Binder mutations against a Vibrio N-alpha-acetyltransferase 60

The binder covers an extended surface of N-alpha-acetyltransferase 60 from Vibrio: a helix with exposed aromatic side chains, the loops beside it, and neighbouring strands bearing both charged and nonpolar groups. The binder is a 64-residue minibinder, with an N-terminal loop followed by two helices. All structures and binding changes described here are computed predictions, not observations.

Target sequence: MYIQLASVGDLDAFFIHVQNQFDDNGMNGSPLFMPNNRGTARVNDSMRFNYEYGIGTCYSDIGWRRVWLAKDDHGKVMGDAVLKRDELETSSHRVWLGMGVARECRGCGVGTALLKTVIDYARRSSKIKWLDLEVLADNSSAIHLYQNQGFDIVCKLEDKYRIDGESISEYLMTKHVDDVFVDRAHQTK

Starting binder sequence: MKGFPEGFDMFPDDSEEALIYKALASANRARNKSSDPEERARLEAELKALRELLQESVLERRRQ

Predicted structure:
Amino acid sequence: MYIQLASVGDLDAFFIHVQNQFDDNGMNGSPLFMPNNRGTARVNDSMRFNYEYGIGTCYSDIGWRRVWLAKDDHGKVMGDAVLKRDELETSSHRVWLGMGVARECRGCGVGTALLKTVIDYARRSSKIKWLDLEVLADNSSAIHLYQNQGFDIVCKLEDKYRIDGESISEYLMTKHVDDVFVDRAHQTK
Amino acid sequence: MKGFPEGFDMFPDDSEEALIYKALASANRARNKSSDPEERARLEAELKALRELLQESVLERRRQ
């Protein structure tokens, strides 16, 4: 397994993987992880354009995003992590995190490796100070993964979604990130 | 195990923001292929105008 930052040429494989994740939402032994009725989420043209533009733009521009892919030795996508800059300029020091691990690859450390890669990227950035995410409250394995990497639950929105008629709550989780230059300054004192 | 939802921006394909992103992707692709300085300058101006339009669309959406 290896992890790489996606280029535009990786996007077709990324979207196949994302659609497989959508097909597993609340099905095939997977918990509900996104706020869509089962079997209804589809990769559409808007999402394709958002990522094509976003991975090619600089951090200072609205729409910035980056994708990491975990791949097996044959180049098959095992999982993803996405950072998206907050769309408001006044919150541009914050990024939103999304992740997905292929059903057949769970329990093998893929999620931990992706999350550590993204955190290290953010620590090396001079511009990212917070990682934010939303996670459905029943997704206990994802919540534990995030907590083990230093994310904190900052609120629970009870009854935020009605998915297939079922009431589903959501956590907002955050992690503060210091850059590597701040750490070096403290080490020399 | 998955964090959600900001990684999966799912606008309807006919929404204002979706149409702006389509134009951004198209203009960016065209600029990256062009070696003509006049065409590149026009595309840079178009990209700037489209980013401003996207910013306004986002602010309008948040007012509602």
């Amino acid at each position: 397994m290896y992890i790489q930052l996606a280029s535009v040429g990786d996007l077709d494989a990324f979207f196949i993987h994302v659609q497989n994740q959508f097909d597993d939402n609340g099905m095939n032994g997977s918990p509900l992880f996104m706020p869509n009725n089962r079997g209804t989420a589809r990769v559409n043209d808007s999402m394709r354009f958002n990522y094509e533009y976003g991975i090619g733009t600089c951090y200072s521009d609205i729409g910035w995003r980056r994708v990491w892919l975990a791949k097996d030795d044959h180049g098959k996508v095992m999982g993803d992590a996405v950072l998206k800059r907050d769309e408001l300029e006044t919150s541009s020091h914050r990024v939103w995190l999304g992740m997905g691990v292929a059903r057949e690859c769970r329990g093998c450390g893929v999620g931990t490796a992706l999350l550590k890669t993204v955190i290290d990227y953010a620590r090396r950035s001079s511009k990212i100070k917070w990682l934010d995410l939303e996670v459905l409250a029943d997704n206990s394995s994802a919540i534990h993964l995030y907590q083990n990497q230093g994310f904190d639950i900052v609120c629970k929105l009870e009854d935020k979604y009605r998915i297939d008629g079922e009431s589903i709550s959501e956590y907002l989780m955050t992690k503060h990130v210091d850059d590597v230059f701040v750490d070096r300054a403290h080490q020399t004192k | 195990m998955k964090g959600f939802p900001e990684g999966f921006d799912m606008f309807p394909d006919d929404s204002e923001e979706a149409l702006i992103y389509k134009a951004l992707a198209s203009a960016n692709r065209a600029r990256n292929k062009s070696s003509d300085p006049e065409e590149r300058a026009r595309l840079e101006a178009e990209l700037k105008a489209l980013r401003e339009l996207l910013q306004e669309s986002v602010l309008e959406r948040r007012r509602q």

Each candidate mutates the working design, the best binder so far, and is compared with it. The starting sequence is the first working design.

1. Taken together, Y21N/N28L is predicted to disfavor binding strongly. In the binder's first helix, Tyr21 packs against target Asn50, Tyr53 and Gly63, and Asn28 also rests on Tyr53. The candidate has no reliable pose, so its contacts cannot be read, though losing the large ring is a plausible cause.

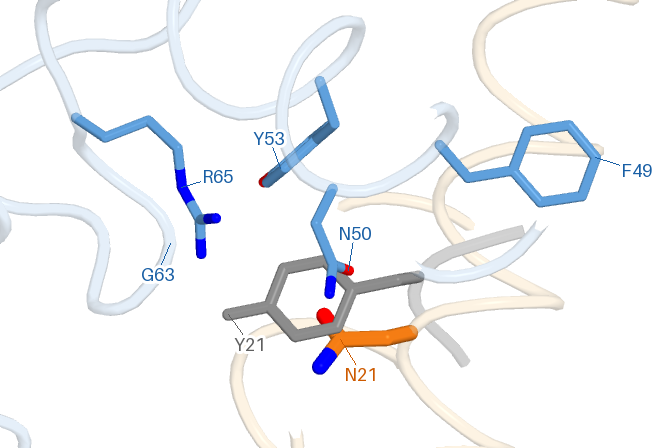
Y21N near target Phe49, Asn50 and Tyr53, with the old side chain gray, the new one orange and target residues blue. Throughout, dashed lines are the polar contacts of just the one model drawn; the discussion ignores those that don't recur across predictions.

2. For the E6P/D13Y variant, predicted affinity falls. In the binder's loop, Glu6 has no steady partner, whereas Asp13 hydrogen-bonds to target Asn44 and the Ser46 backbone. The pose shifts, with Pro6 meeting target Val82 and Tyr13 merely packing on Ser46. The backbone bond from binder Phe11 to target Asn44 also goes, suggesting a loosened loop.

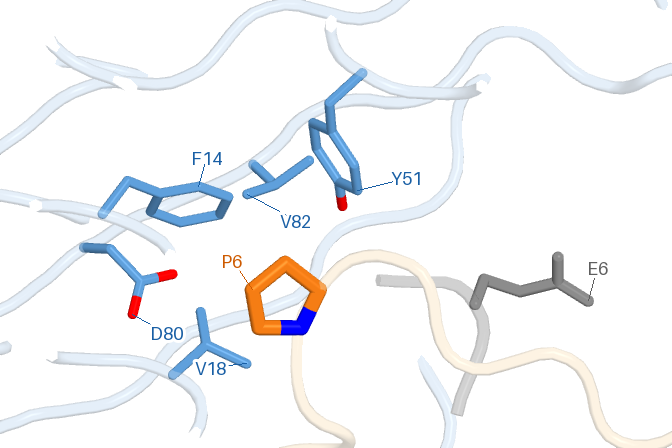
E6P near target Val82, with the old binder laid onto the new pose.

3. Due to D13H/R62E, the modelled interaction is severely undermined, and no dependable pose emerges. Besides replacing the hydrogen-bonding Asp13, the pair puts an acid in the binder's second helix where Arg62 forms a salt bridge with target Glu87. Either change could be responsible.

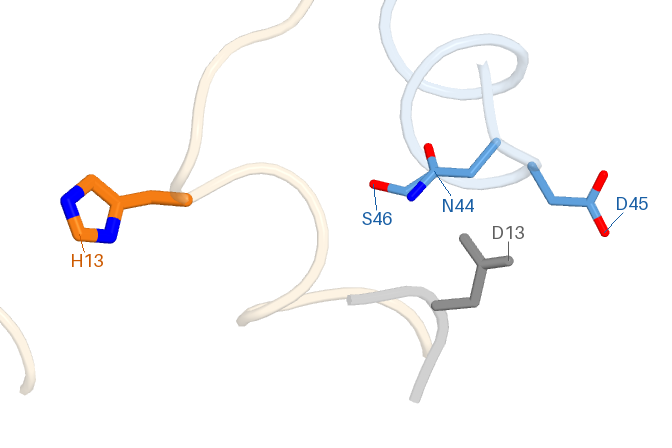
D13H near target Asn44, Asp45 and Ser46, with the variant laid onto the earlier pose.

4. Introducing D13T/A18S gives a steep decline in predicted binding. Binder residue 18, in the first helix, only grazes target Ser46 before and after. Thr13 still packs on target Asn44 but lacks the aspartate's hydrogen bonds, which may be worth more than relief from the like charge of target Asp45.

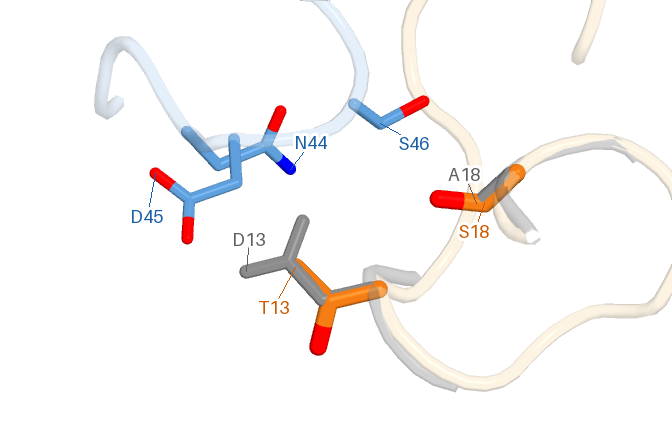
D13T/A18S beside target Asn44, Asp45 and Ser46.

5. As a pair, E6M/L24F appears in the model to disfavor binding heavily. Binder Glu6 has no stable contact to lose, but Leu24, in the first helix, packs against target Tyr53. A rigid ring might crowd that site, although the pose is too uncertain to tell.

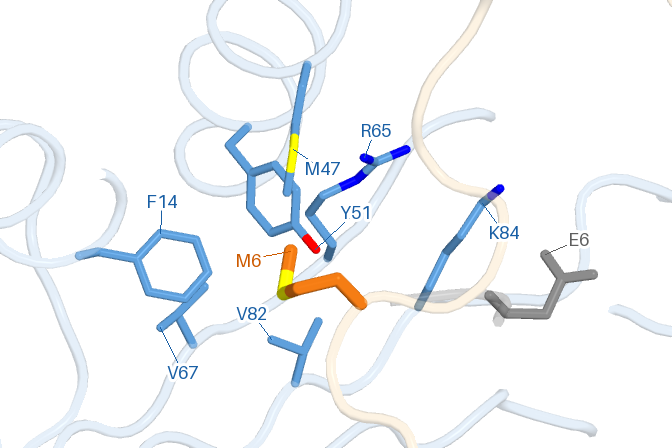
E6M near target Phe14, Tyr51 and Val82, with the variant laid onto the earlier pose.

6. For Y21R, computed affinity falls sharply. Binder Arg21 gives up the tyrosine's packing on target Asn50, Tyr53 and Gly63 and brings a positive charge close to target Arg65. Loop contacts with target Phe22, Phe33 and Asn44 also disappear. Lost packing and repulsion probably combine to unsettle the interface.

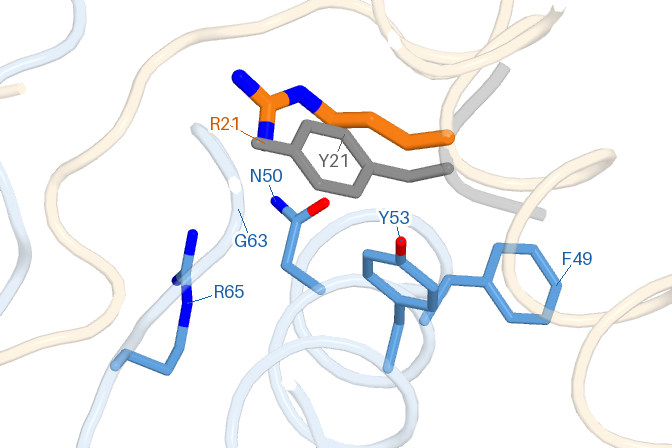
Y21R among target Asn50, Tyr53, Gly63 and Arg65.

7. With N28T/L54I, the predicted interaction is undermined. Binder Asn28 packs on target Tyr53, and Leu54, in the second helix, on target Ile62; their replacements hardly reach these partners. Both branch close to the backbone, a shape that may fill these sites less well.

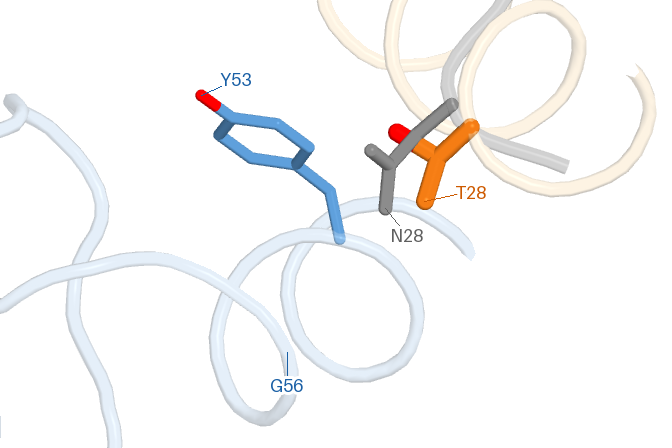
N28T beside target Tyr53 and Gly56.

8. Introducing F11N/L54I produces a decline in modelled binding. Binder Asn11 keeps the backbone hydrogen bond to target Asn44, but Ile54 again only skims target Ile62, and loop packing on target Phe22, Phe33 and Lys84 is lost. The recurrence casts suspicion on L54I without isolating it.

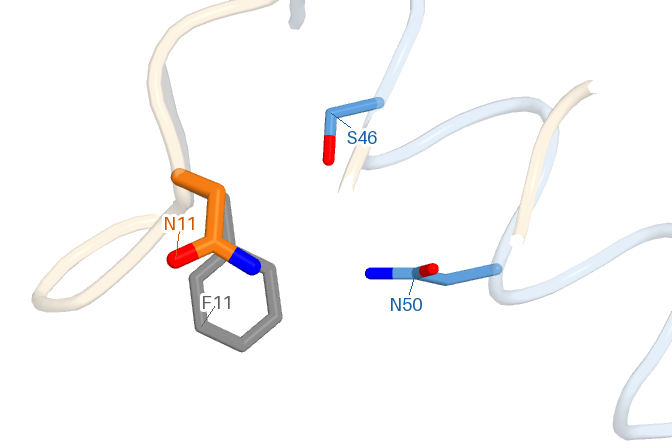
F11N near target Ser46 and Asn50.

9. Taken on its own, F4L is predicted to be roughly binding-neutral. Binder Phe4 packs on target Phe33, Met34 and Pro35, while Leu4 keeps Pro35 and meets Glu134. This loop position seems to accept either nonpolar shape, and the working design retains phenylalanine.

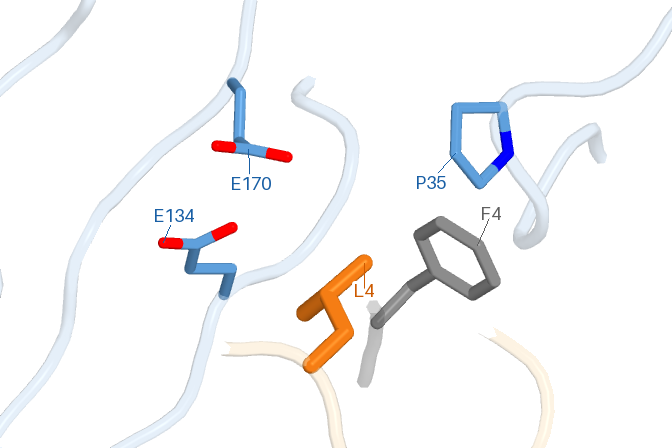
F4L near target Pro35 and Glu134, with the old binder laid onto the new pose.

10. For the K2L/E6R variant, predicted affinity rises. Binder Lys2 rests on target Phe33, whereas Leu2 settles among the nonpolar Met99, Ala142 and Leu145. Arg6 gives a previously unpartnered position a salt bridge with target Glu134, and binder Met1 gains a backbone hydrogen bond to target Asn139. Either mutation could supply the gain, and both enter the working design.

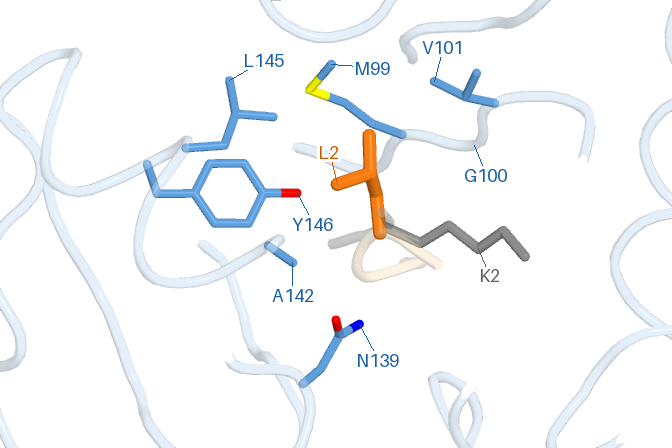
K2L among target Met99, Ala142 and Leu145.

11. Due to L24Y, the computed interaction is badly undermined. Binder residue 24 leaves target Tyr53 to pack on Asp61 and Ile62, hydrogen-bonding to Asp61. Meanwhile the binder's loop loses its hydrogen bonds to target Asn44 and its salt bridge with Lys84. The larger side chain seems to win local contacts at the expense of the wider fit.

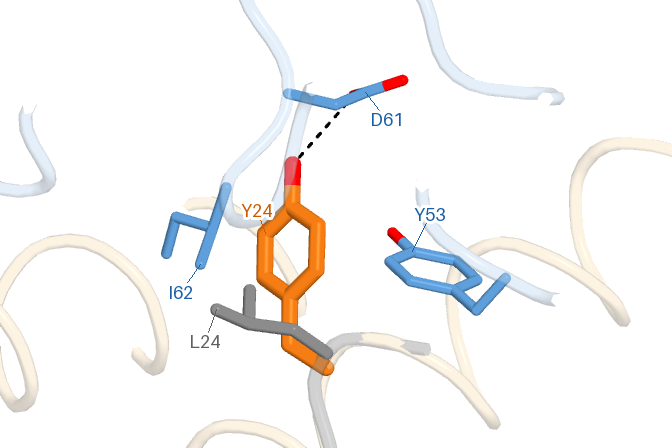
L24Y near target Tyr53, Asp61 and Ile62, with the old binder laid onto the new pose.

12. Introducing M10D/L47I brings a decline in expected binding. Binder Met10 lightly touches target Phe22, Arg42 and Met47, but Asp10 finds no steady partner, perhaps because a short acid suits this partly nonpolar patch poorly. Binder residue 47, in the second helix, grazes target Tyr53 either way, although binder Arg51 loses its hydrogen bond to that tyrosine.

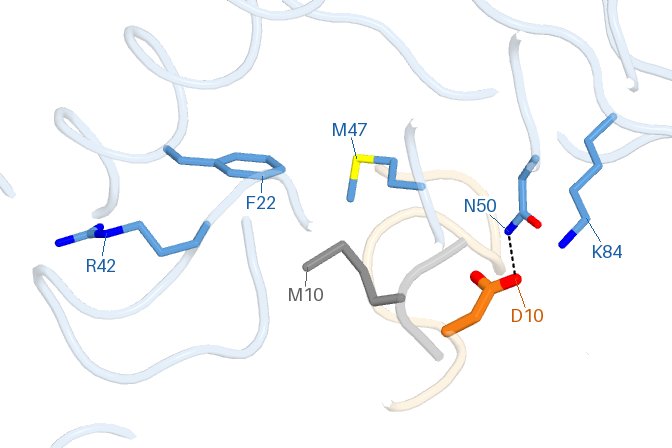
M10D near target Phe22, Arg42 and Met47.

13. By itself, L2M appears binding-neutral in the model. Binder Met2 touches the region around target Met99 and Ala142 more loosely than leucine, and the bond from binder Met1 to target Asn139 lapses. The contacts do not explain why this costs so little. Leu2 stays.

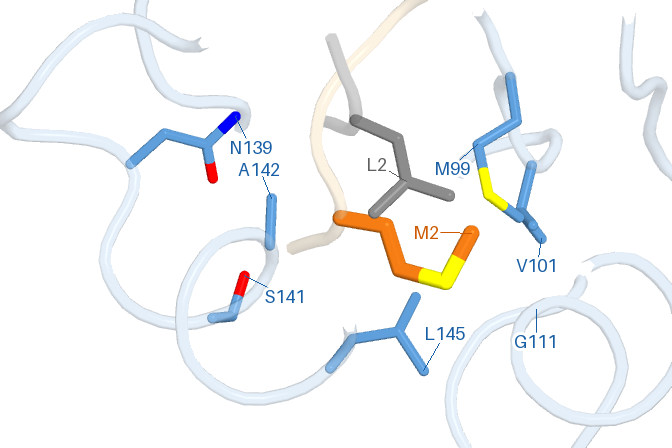
L2M near target Met99, Val101 and Ala142.

14. For F11L/Q55L, modelled affinity rises. Binder Leu11 preserves the backbone hydrogen bond to target Asn44. In the second helix, Leu55 packs against target Ile62, which Gln55 only brushes. This nonpolar pairing is a plausible source of the gain, though it is not tested alone. Both mutations are carried forward.

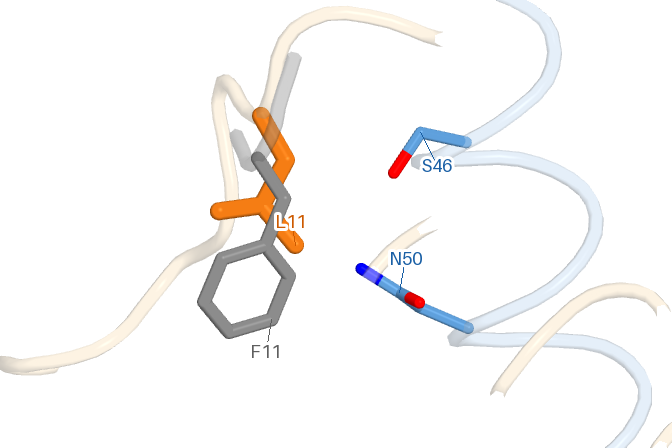
F11L near target Ser46 and Asn50.

15. With N28V/V58R, the predicted interaction is greatly undermined. Binder Val28 still packs on target Tyr53. In the second helix, Arg58 keeps the valine's contact with target Glu87, adding a salt bridge and packing on Ile62, but it approaches target Arg65. Repulsion there, and the lost backbone bond between binder Gly3 and target Met99, may outweigh these additions.

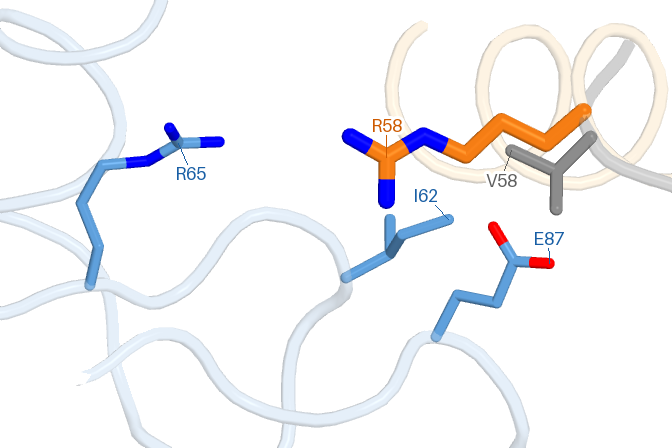
V58R among target Ile62, Arg65 and Glu87.

16. Introducing N28Q yields an improvement in predicted binding. Where binder Asn28 only packs on target Tyr53, Gln28 also meets Gly56 and hydrogen-bonds to the backbone of Glu52 and Tyr53. The extra methylene apparently brings the amide within reach of the target's main chain. N28Q joins the working design.

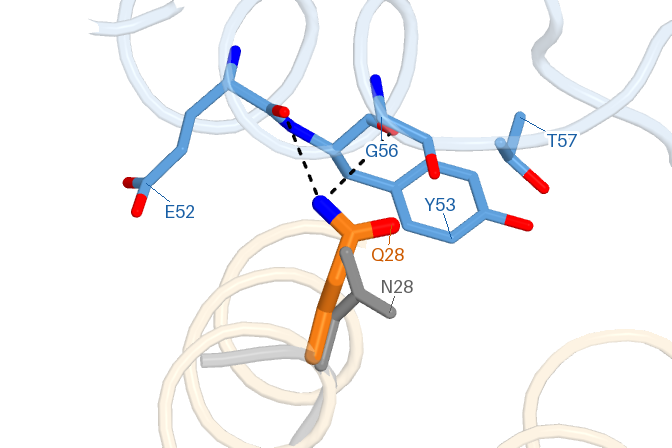
N28Q beside target Glu52, Tyr53 and Gly56.

17. Taken alone, D9E is predicted to be about binding-neutral. Binder Asp9 forms a salt bridge with target Lys84, while the longer Glu9 holds no steady contact. That bridge may therefore contribute little, and the working design keeps Asp9.

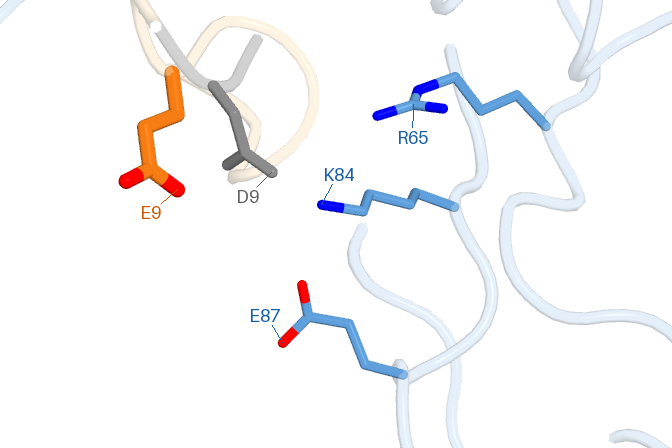
D9E near target Arg65, Lys84 and Glu87.

The best design overall carries K2L/E6R/F11L/N28Q/Q55L. Its interface is modelled with confidence, and it is predicted to bind far better than the starting design.

Final binder sequence: MLGFPRGFDMLPDDSEEALIYKALASAQRARNKSSDPEERARLEAELKALRELLLESVLERRRQ

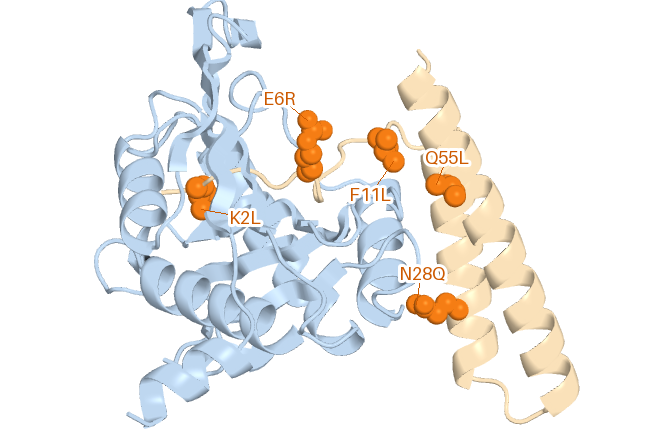
The final complex, with the target pale blue, the binder pale orange and side chains that differ from the start as orange spheres.

The predictions favor a binder that surrounds target Tyr53 and Ile62 with well-fitted side chains. On the binder, this means tyrosine at 21, leucine at 24 and a glutamine at 28 that reaches the target's backbone. Leucines at 54 and 55 cover target Ile62, while arginines at 29, 51, 61 and 62 complement target Glu52, Asp61 and Glu87, although evidence for these positions comes only from paired mutations or modelled contacts.

In the binder's loop, the predictions favor a nonpolar residue at 2 near target Met99, arginine at 6 opposite target Glu134, and aspartate at 13 bonding to target Asn44 and Ser46, with the caveat that these preferences largely rest on paired mutations. Position 4 accepts phenylalanine or leucine, and position 9 either acid. The features to avoid are positive charge near target Arg65, aromatic bulk at binder position 24 and, more tentatively, beta-branched residues at 28 and 54 or an acid at 10 or 62.